# Editing a nanobody against a YafO family toxin

The target is a type II toxin-antitoxin system YafO family toxin from Pseudomonas.

Target sequence: MLPPYFGREAAYVRPQAAINAGLMHIHIAIPPTVFPEHRPQYDRTCPMGDPNGDAALVYTQGLYEEDRYSLIALLHPDAHARARRREIMDYLARVASRFRDKY

Starting nanobody, numbered sequentially along the chain: QVQLAESGGGLVQPGGSLRLSCSASGGTSSILLMGWYRQAPGKQRELVASIIEFKFGNTNYADSVKGRFTISRDNVEKRVYLEMNNLKPEDTAVYYCNALTLVGYYWGQGTQVTVSS

Folding the sequences together gives this model.
Amino acid sequence: MLPPYFGREAAYVRPQAAINAGLMHIHIAIPPTVFPEHRPQYDRTCPMGDPNGDAALVYTQGLYEEDRYSLIALLHPDAHARARRREIMDYLARVASRFRDKY
Amino acid sequence: QVQLAESGGGLVQPGGSLRLSCSASGGTSSILLMGWYRQAPGKQRELVASIIEFKFGNTNYADSVKGRFTISRDNVEKRVYLEMNNLKPEDTAVYYCNALTLVGYYWGQGTQVTVSS
């Protein structure tokens, strides 16, 4: 069971390298930001316009070993803007691909 | 599960410096981010600085402390520091260490910093 400060999980849909590397993320509420207590996890997203409350944990699942995961990065502050930076996402995709080449 | 202990607070004159330390023990392998928060009387607790535990992580600072405060961690990854320079009366607060982990938030007991003539 995930703590209440974990939010919606989703795959990254750009750039292509992130898609190919199976990059995933989950939103994180960093204090003083909290997700509304009645909101289900799939609807918990970080608030727009608050960079210090905008965080995402980046991870990937193993290609050959589906029960194995790698935690790659925490994007903070301004996780949405950081995820739009090609140089950041290409780097994270390379890390994920190296993990998935083995697992 | 994670226990946090702060030290290094005290009384200092304006323009002075202090170094806060936070030691973490227990299930520290689950820590994603460490940070310093502060709370002045009658105010809400606010983020001062944070440092991401991942190898390629970054530091983040509140605008009010940028250029004056530096967060860092030691090579053994069990201790986080806040170097506070050019201190101002507005920096007077209880400073708390915080750990964001895979299983919960954890807080230290706080250390008092007082900047006064």

Every structure and binding effect described here is a computed prediction, and none has been measured.

## Round 1: Phe54Leu

What happens when the binder's Phe54, in CDR2, becomes leucine? Predicted binding is about the same. Phenylalanine lies across a hydrophobic patch formed by the target's Leu57, Leu71, Ile72, Ala73 and Leu74. Leucine reaches only Ala73 and Leu74, so the ring's wider coverage seems dispensable. The starting design remains the incumbent, the best so far.

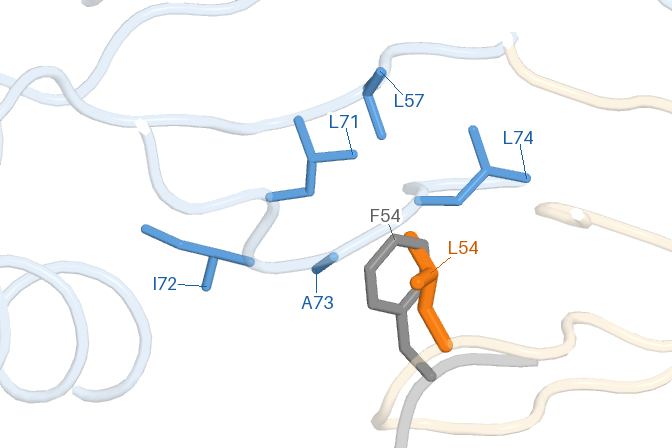
Phe54Leu beside the target's Leu57 and Leu71 through Leu74, with the old side chain gray, the new one orange and target residues blue. Only one of the repeated predictions is pictured each time, with dashes for its possible hydrogen bonds; the discussion ignores those that don't recur across predictions.

## Round 2: Gly104Val

How does the binder's CDR3 respond to Gly104Val? Predicted binding is weaker, and the edit is dropped. Glycine's backbone hydrogen-bonds to the target's Tyr5, whereas the variant cannot be placed reliably. Valine branches right beside the backbone, which might hinder the local conformation, but that is conjecture.

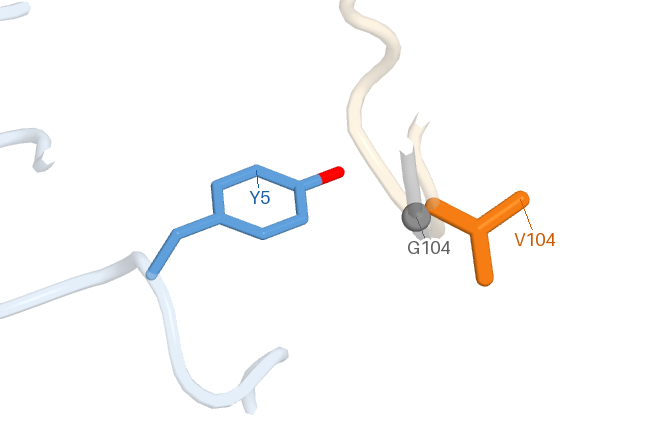
Gly104Val near the target's Tyr5.

## Round 3: Leu32Met and Ile52Tyr

What comes of pairing Leu32Met in CDR1 with Ile52Tyr in CDR2? The calculation shows no clear preference, so the incumbent stays. Methionine keeps leucine's contact with the target's Leu57. Tyrosine trades isoleucine's packing against the target's Leu74 for a hydrogen bond to the His76 backbone. Elsewhere, the binder's Phe54 gains the target's Tyr91, while the binder's Leu100 loses the target's Ile28. These exchanges may simply cancel.

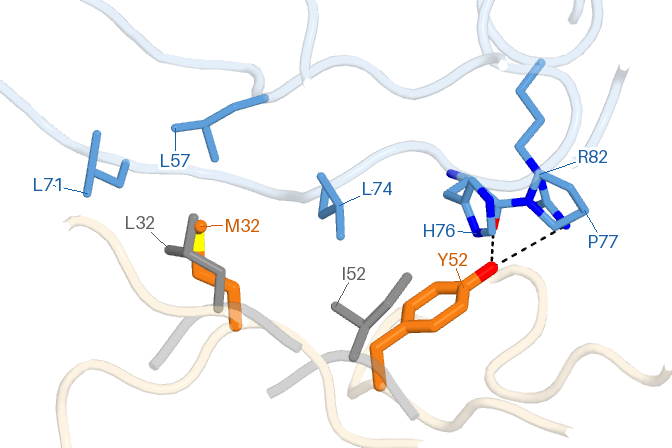
Ile52Tyr and Leu32Met with the target's Leu57, Leu71, Leu74, His76, Pro77 and Arg82.

## Round 4: Phe56His and Tyr105Trp

Suppose two binder rings change together, through Phe56His in CDR2 and Tyr105Trp in CDR3: what follows? The pair is predicted to destabilize the complex greatly and is discarded. Phe56 rests against the target's Tyr91, while the binder's Tyr105 touches the target's Tyr5 and Pro31 and hydrogen-bonds to the Ala29 backbone. The variant has no trustworthy pose. Histidine's polarity or tryptophan's bulk could be responsible, but their effects cannot be separated.

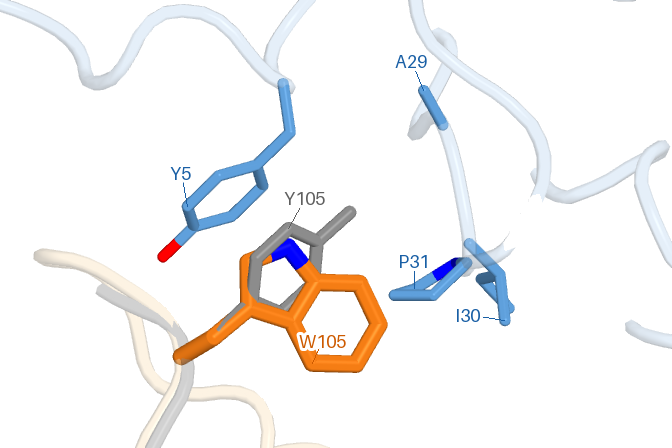
Tyr105Trp, laid onto the earlier design's pose, with the target's Tyr5, Ala29, Ile30 and Pro31.

## Round 5: Ser50Gly

What does Ser50Gly, which removes a CDR2 side chain, do? The variant is predicted to bind more weakly, so serine stays. It only grazes the target's His76, and the glycine variant's placement is uncertain. So light a contact hardly explains the loss; perhaps a small side chain here supports the binder's own structure.

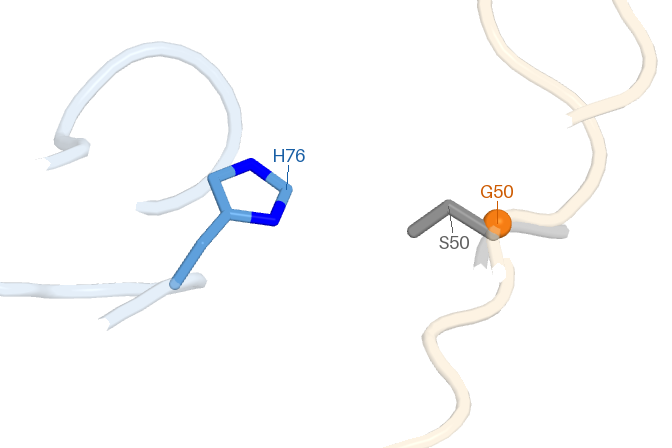
Ser50Gly beside the target's His76.

## Round 6: Ile52Val

And if the binder's Ile52 is shortened to valine? Predicted binding is essentially unchanged. Both branched, nonpolar side chains rest against the target's Leu74, suggesting that isoleucine's extra carbon adds little. The incumbent keeps Ile52.

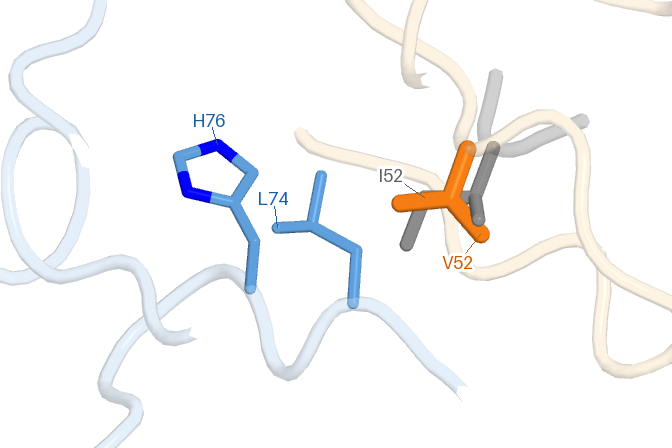
Ile52Val with the target's Leu74 and His76.

## Round 7: Phe56Leu

How does Phe56Leu fare in CDR2? Predicted binding is stronger, and this design becomes the incumbent. Leucine retains phenylalanine's contact with the target's Tyr91 and also reaches Leu92. A flexible aliphatic side chain may settle against this helical surface more easily than a flat ring.

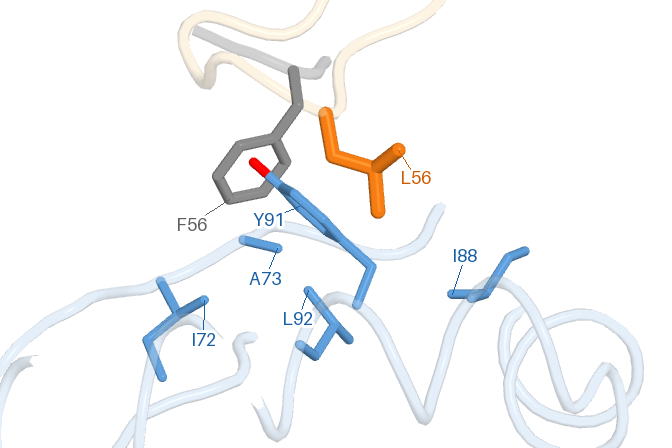
Phe56Leu among the target's Ile72, Ala73, Ile88, Tyr91 and Leu92.

## Round 8: Thr101Ser

What is the effect of Thr101Ser in CDR3? It is neither favored nor disfavored by the calculation, and threonine stays. Both residues hydrogen-bond to the target's Tyr5 through their backbone, an interaction that evidently does not need threonine's methyl group.

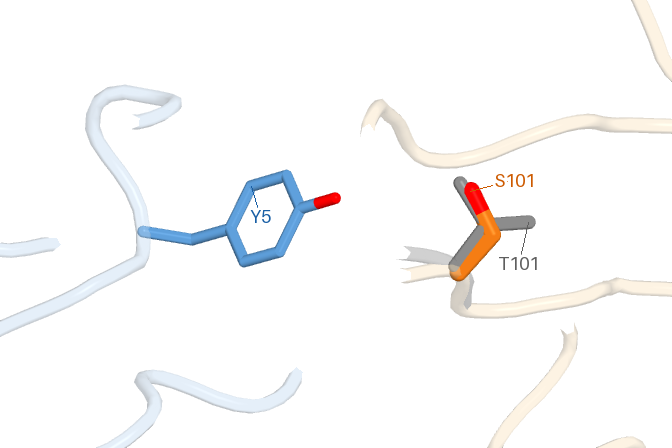
Thr101Ser next to the target's Tyr5.

## Round 9: Ser50Asp and Leu56Trp

What if CDR2 receives both Ser50Asp and Leu56Trp? Predicted binding is far weaker, and neither edit is kept. The incumbent's Ser50 brushes the target's His76, and its Leu56 meets the target's Tyr91 and Leu92. No dependable arrangement emerges for the variant. Aspartate may bring charge into a sheltered spot, or tryptophan may crowd the helix; either or both could matter.

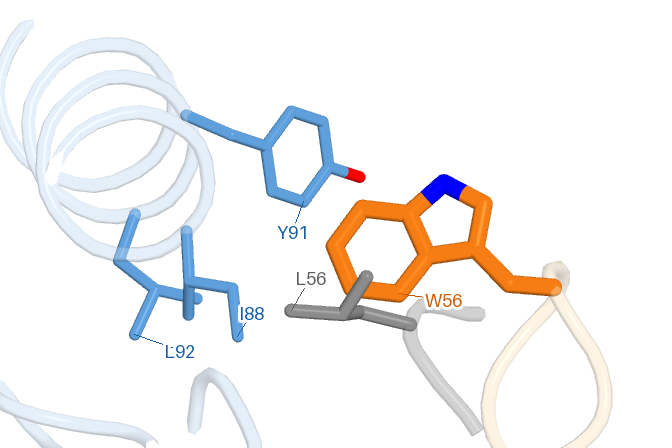
Leu56Trp, laid onto the earlier design's pose, with the target's Ile88, Tyr91 and Leu92.

## Round 10: Ile52Phe

Where does Ile52Phe take the binder? The edit is disfavored by the calculation and set aside. In the incumbent, isoleucine touches the target's Leu74 and His76. Phenylalanine instead covers the target's Leu57 and Leu71 through Leu74, and the pose shifts. The binder's Phe54 loses the target's Leu57 and Ile72, and the binder's Leu32 moves from the target's Leu57 to Phe6.

New contacts from the binder's Lys55 to the target's Ile72, and from the binder's Asn58 to the target's Leu74 backbone, apparently do not compensate. Since tyrosine was tolerated alongside Leu32Met, size alone is an unlikely cause. This ring seems to compete for a patch that is already occupied.

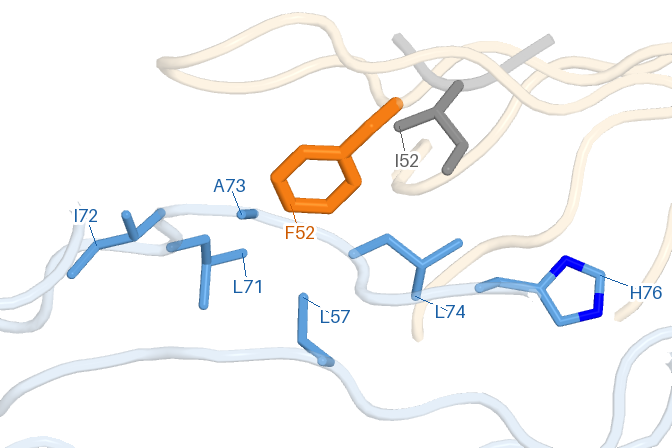
Ile52Phe with the target's Leu57, Leu71 through Leu74, and His76.

## Round 11: Lys55Gly and Tyr105Ile

What results from Lys55Gly in CDR2 together with Tyr105Ile in CDR3? The variant is predicted to bind more tightly, and both edits enter the incumbent. Lysine only skims the target's Tyr91, and glycine only skims Ile72. Isoleucine preserves tyrosine's packing with the target's Tyr5 and Pro31 but gives up the hydrogen bond to the Ala29 backbone. These contacts do not explain the gain. Glycine might ease a turn, or isoleucine might fit more snugly, but neither is tested alone.

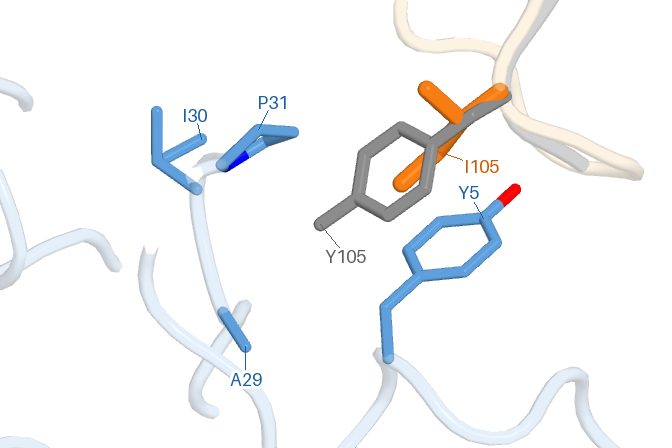
Tyr105Ile with the target's Tyr5, Ala29, Ile30 and Pro31.

## Round 12: Val103Thr

How does a hydroxyl group, introduced by Val103Thr, sit in CDR3? Predicted binding holds level, and valine stays. Valine's backbone hydrogen-bonds to the target's Tyr5, while the similarly shaped threonine makes only glancing contact with Pro3 and Tyr5. Neighboring backbone bonds may be enough to hold the loop.

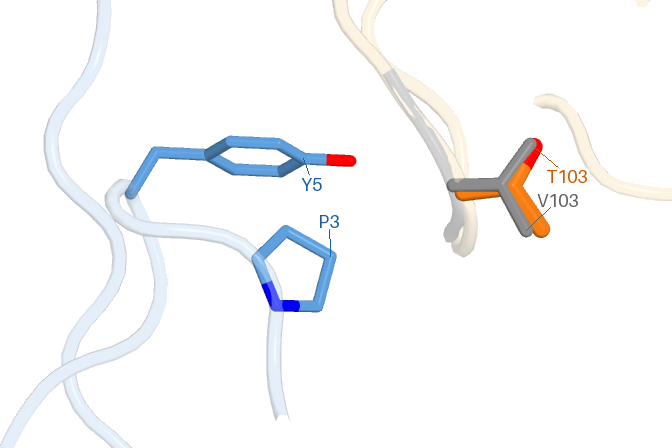
Val103Thr near the target's Pro3 and Tyr5.

## Round 13: Leu32Ile and Asn58Leu

What do Leu32Ile in CDR1 and Asn58Leu in CDR2 do together? They are predicted to destabilize the complex and are not retained. Isoleucine still meets the target's Leu57. Asparagine, however, hydrogen-bonds to the target's His76 backbone, and its replacement finds no lasting partner.

The binder's Leu47 and Asn60 also lose the target's Asn52, and the binder's Phe54 loses the target's Leu74. Removing a polar anchor could plausibly loosen this region, though Leu32Ile may contribute too.

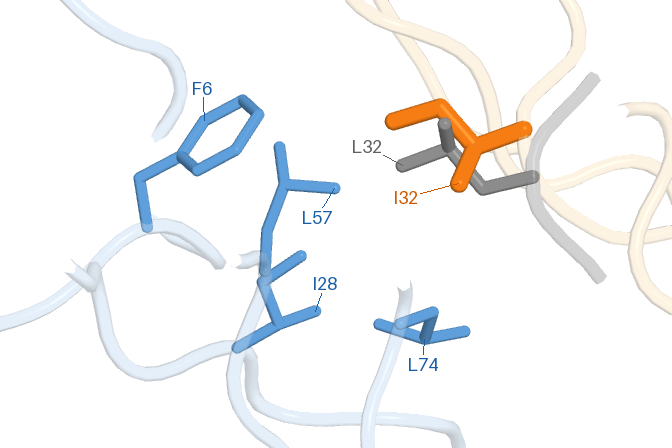
Leu32Ile with the target's Phe6, Ile28, Leu57 and Leu74.

## Round 14: Gly104Asp

What does a negative charge, through Gly104Asp, do to CDR3? Predicted binding shows no clear change, so glycine remains. Aspartate keeps the backbone hydrogen bond to the target's Tyr5. In this incumbent, then, position 104 can accept a side chain, even a charged one.

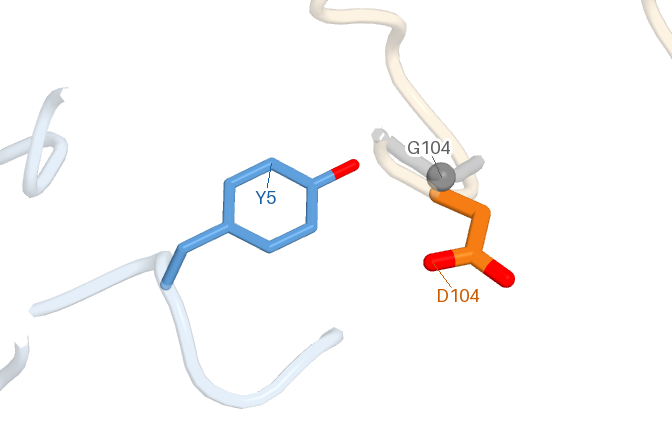
Gly104Asp beside the target's Tyr5.

## Round 15: Phe54Ile

How does the calculation treat Phe54Ile in CDR2? The edit is predicted to stabilize the complex and joins the incumbent. Isoleucine gives up phenylalanine's contact with the target's Leu57, keeps Leu71 through Leu74, and adds a backbone-to-backbone hydrogen bond with Leu74.

Isoleucine favors extended backbone conformations, which may help it align with this target strand. Leucine showed neither that bond nor a gain in round 1, although the neighboring binder residues were different then.

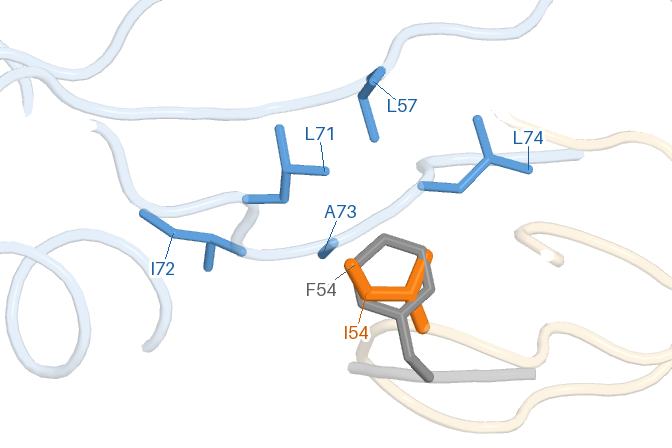
Phe54Ile against the target's Leu57 and Leu71 through Leu74.

## Round 16: Ser50Thr and Leu102Asn

What about Ser50Thr in CDR2 with Leu102Asn in CDR3? The pair is predicted to bind about as tightly as the incumbent and is not adopted. Threonine grazes the target's His76 as serine does, and asparagine takes over leucine's contact with the target's Leu71. The binder's Leu33 and Leu47 lose the target's Ile30 and Asn52, respectively, without evident cost. Position 102 may tolerate polarity, unless the two edits offset each other.

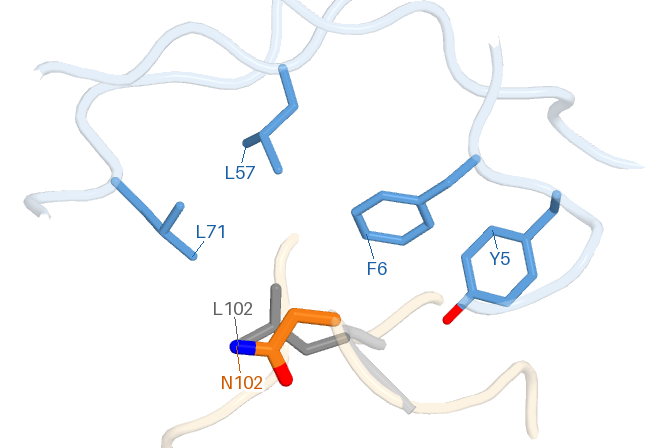
Leu102Asn with the target's Tyr5, Phe6, Leu57 and Leu71.

## Round 17: Ser50Phe

What follows when the binder's Ser50 becomes phenylalanine? Predicted binding is weaker, so serine is kept. Where serine just brushes the target's His76, the ring presses against both Ile30 and His76. Yet the binder's Leu33 loses the target's Leu74, the binder's Leu47 loses the target's Asn52, and the binder's Ile54 loses its backbone bond to the target's Leu74. The ring may act as a wedge, gaining local contact at its neighbors' expense.

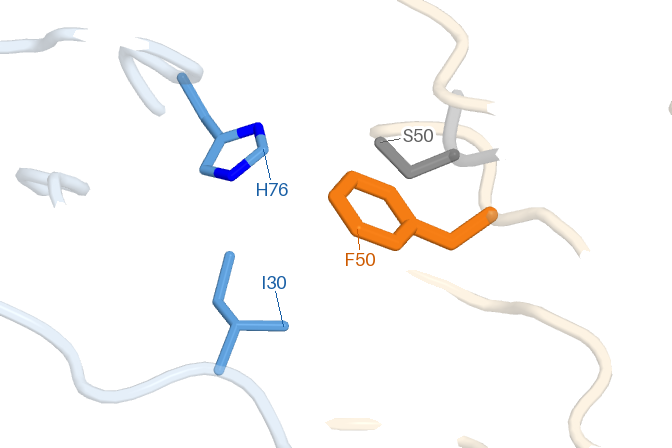
Ser50Phe with the target's Ile30 and His76.

## Round 18: Gly104Leu

How does Gly104Leu affect the binder's CDR3? Predicted binding is much the same, and the incumbent stands. The backbone hydrogen bond to the target's Tyr5 persists, as it does with aspartate. Bulk alone therefore seems not to explain valine's result in round 2. Its branching next to the backbone might, but so might the different incumbent, which still carried Tyr105.

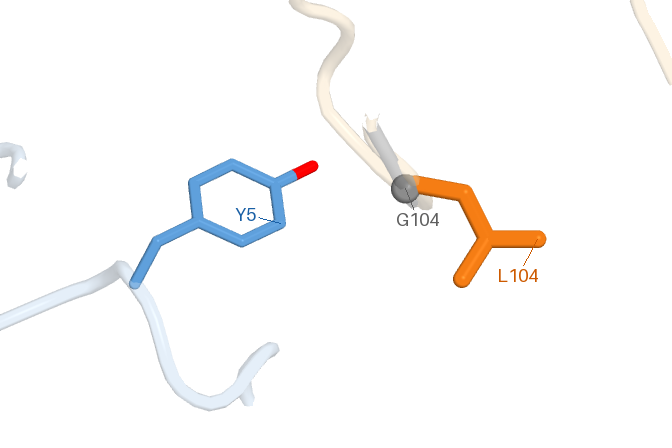
Gly104Leu next to the target's Tyr5.

## What this target wants from a binder

The best design comes from round 15 and carries Phe54Ile, Lys55Gly, Phe56Leu and Tyr105Ile. Its predicted binding is far stronger than that of the starting nanobody, and its interface is modelled with confidence.

Final sequence: QVQLAESGGGLVQPGGSLRLSCSASGGTSSILLMGWYRQAPGKQRELVASIIEIGLGNTNYADSVKGRFTISRDNVEKRVYLEMNNLKPEDTAVYYCNALTLVGIYWGQGTQVTVSS

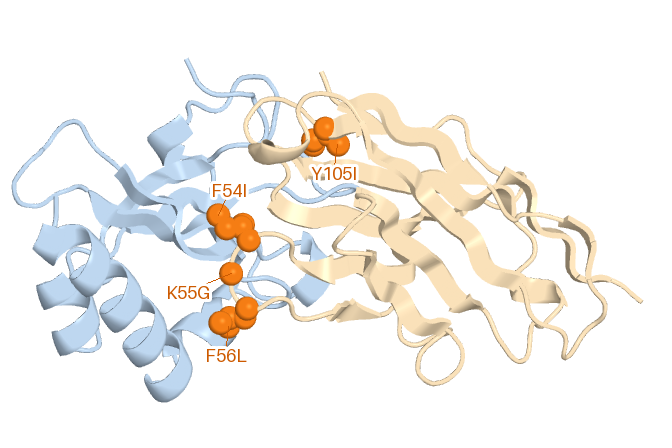
The final complex, with the target pale blue, the binder pale orange and side chains that differ from the start as orange spheres.

The predictions favor medium-sized aliphatic side chains against this target's hydrophobic surfaces. The binder's Ile54 follows the target's Leu71 to Leu74 strand and pairs with its backbone, flanked by the binder's Leu33 and Ile52, where valine also serves. The binder's Leu56 meets the target's helix, at Ile88 and Tyr91 in the final model, and the binder's Leu32 covers the target's Leu57. Gly55 and Ile105 are favored as a pair.

The modelled CDR3 holds the target's Tyr5 through backbone hydrogen bonds at binder positions 101, 103 and 104, where side chains have some latitude, and through packing from Leu100 and Ile105. The binder's Tyr37, Ile105 and Trp107 gather around the target's Pro31. Polar binder residues Asn58 and Asn60 hydrogen-bond to the target's His76 backbone and Asn52, respectively, and look worth preserving.

At binder position 50, the predictions favor a small hydroxyl-bearing residue over glycine or phenylalanine. They argue against phenylalanine at 52 and, in the starting design at least, valine at 104. Histidine or tryptophan at 56, tryptophan at 105, aspartate at 50, isoleucine at 32 and leucine at 58 deserve caution, though each is disfavored only as part of a pair. Above all, the calculation favors side chains that fit without displacing their neighbors or breaking the backbone pairing with the target.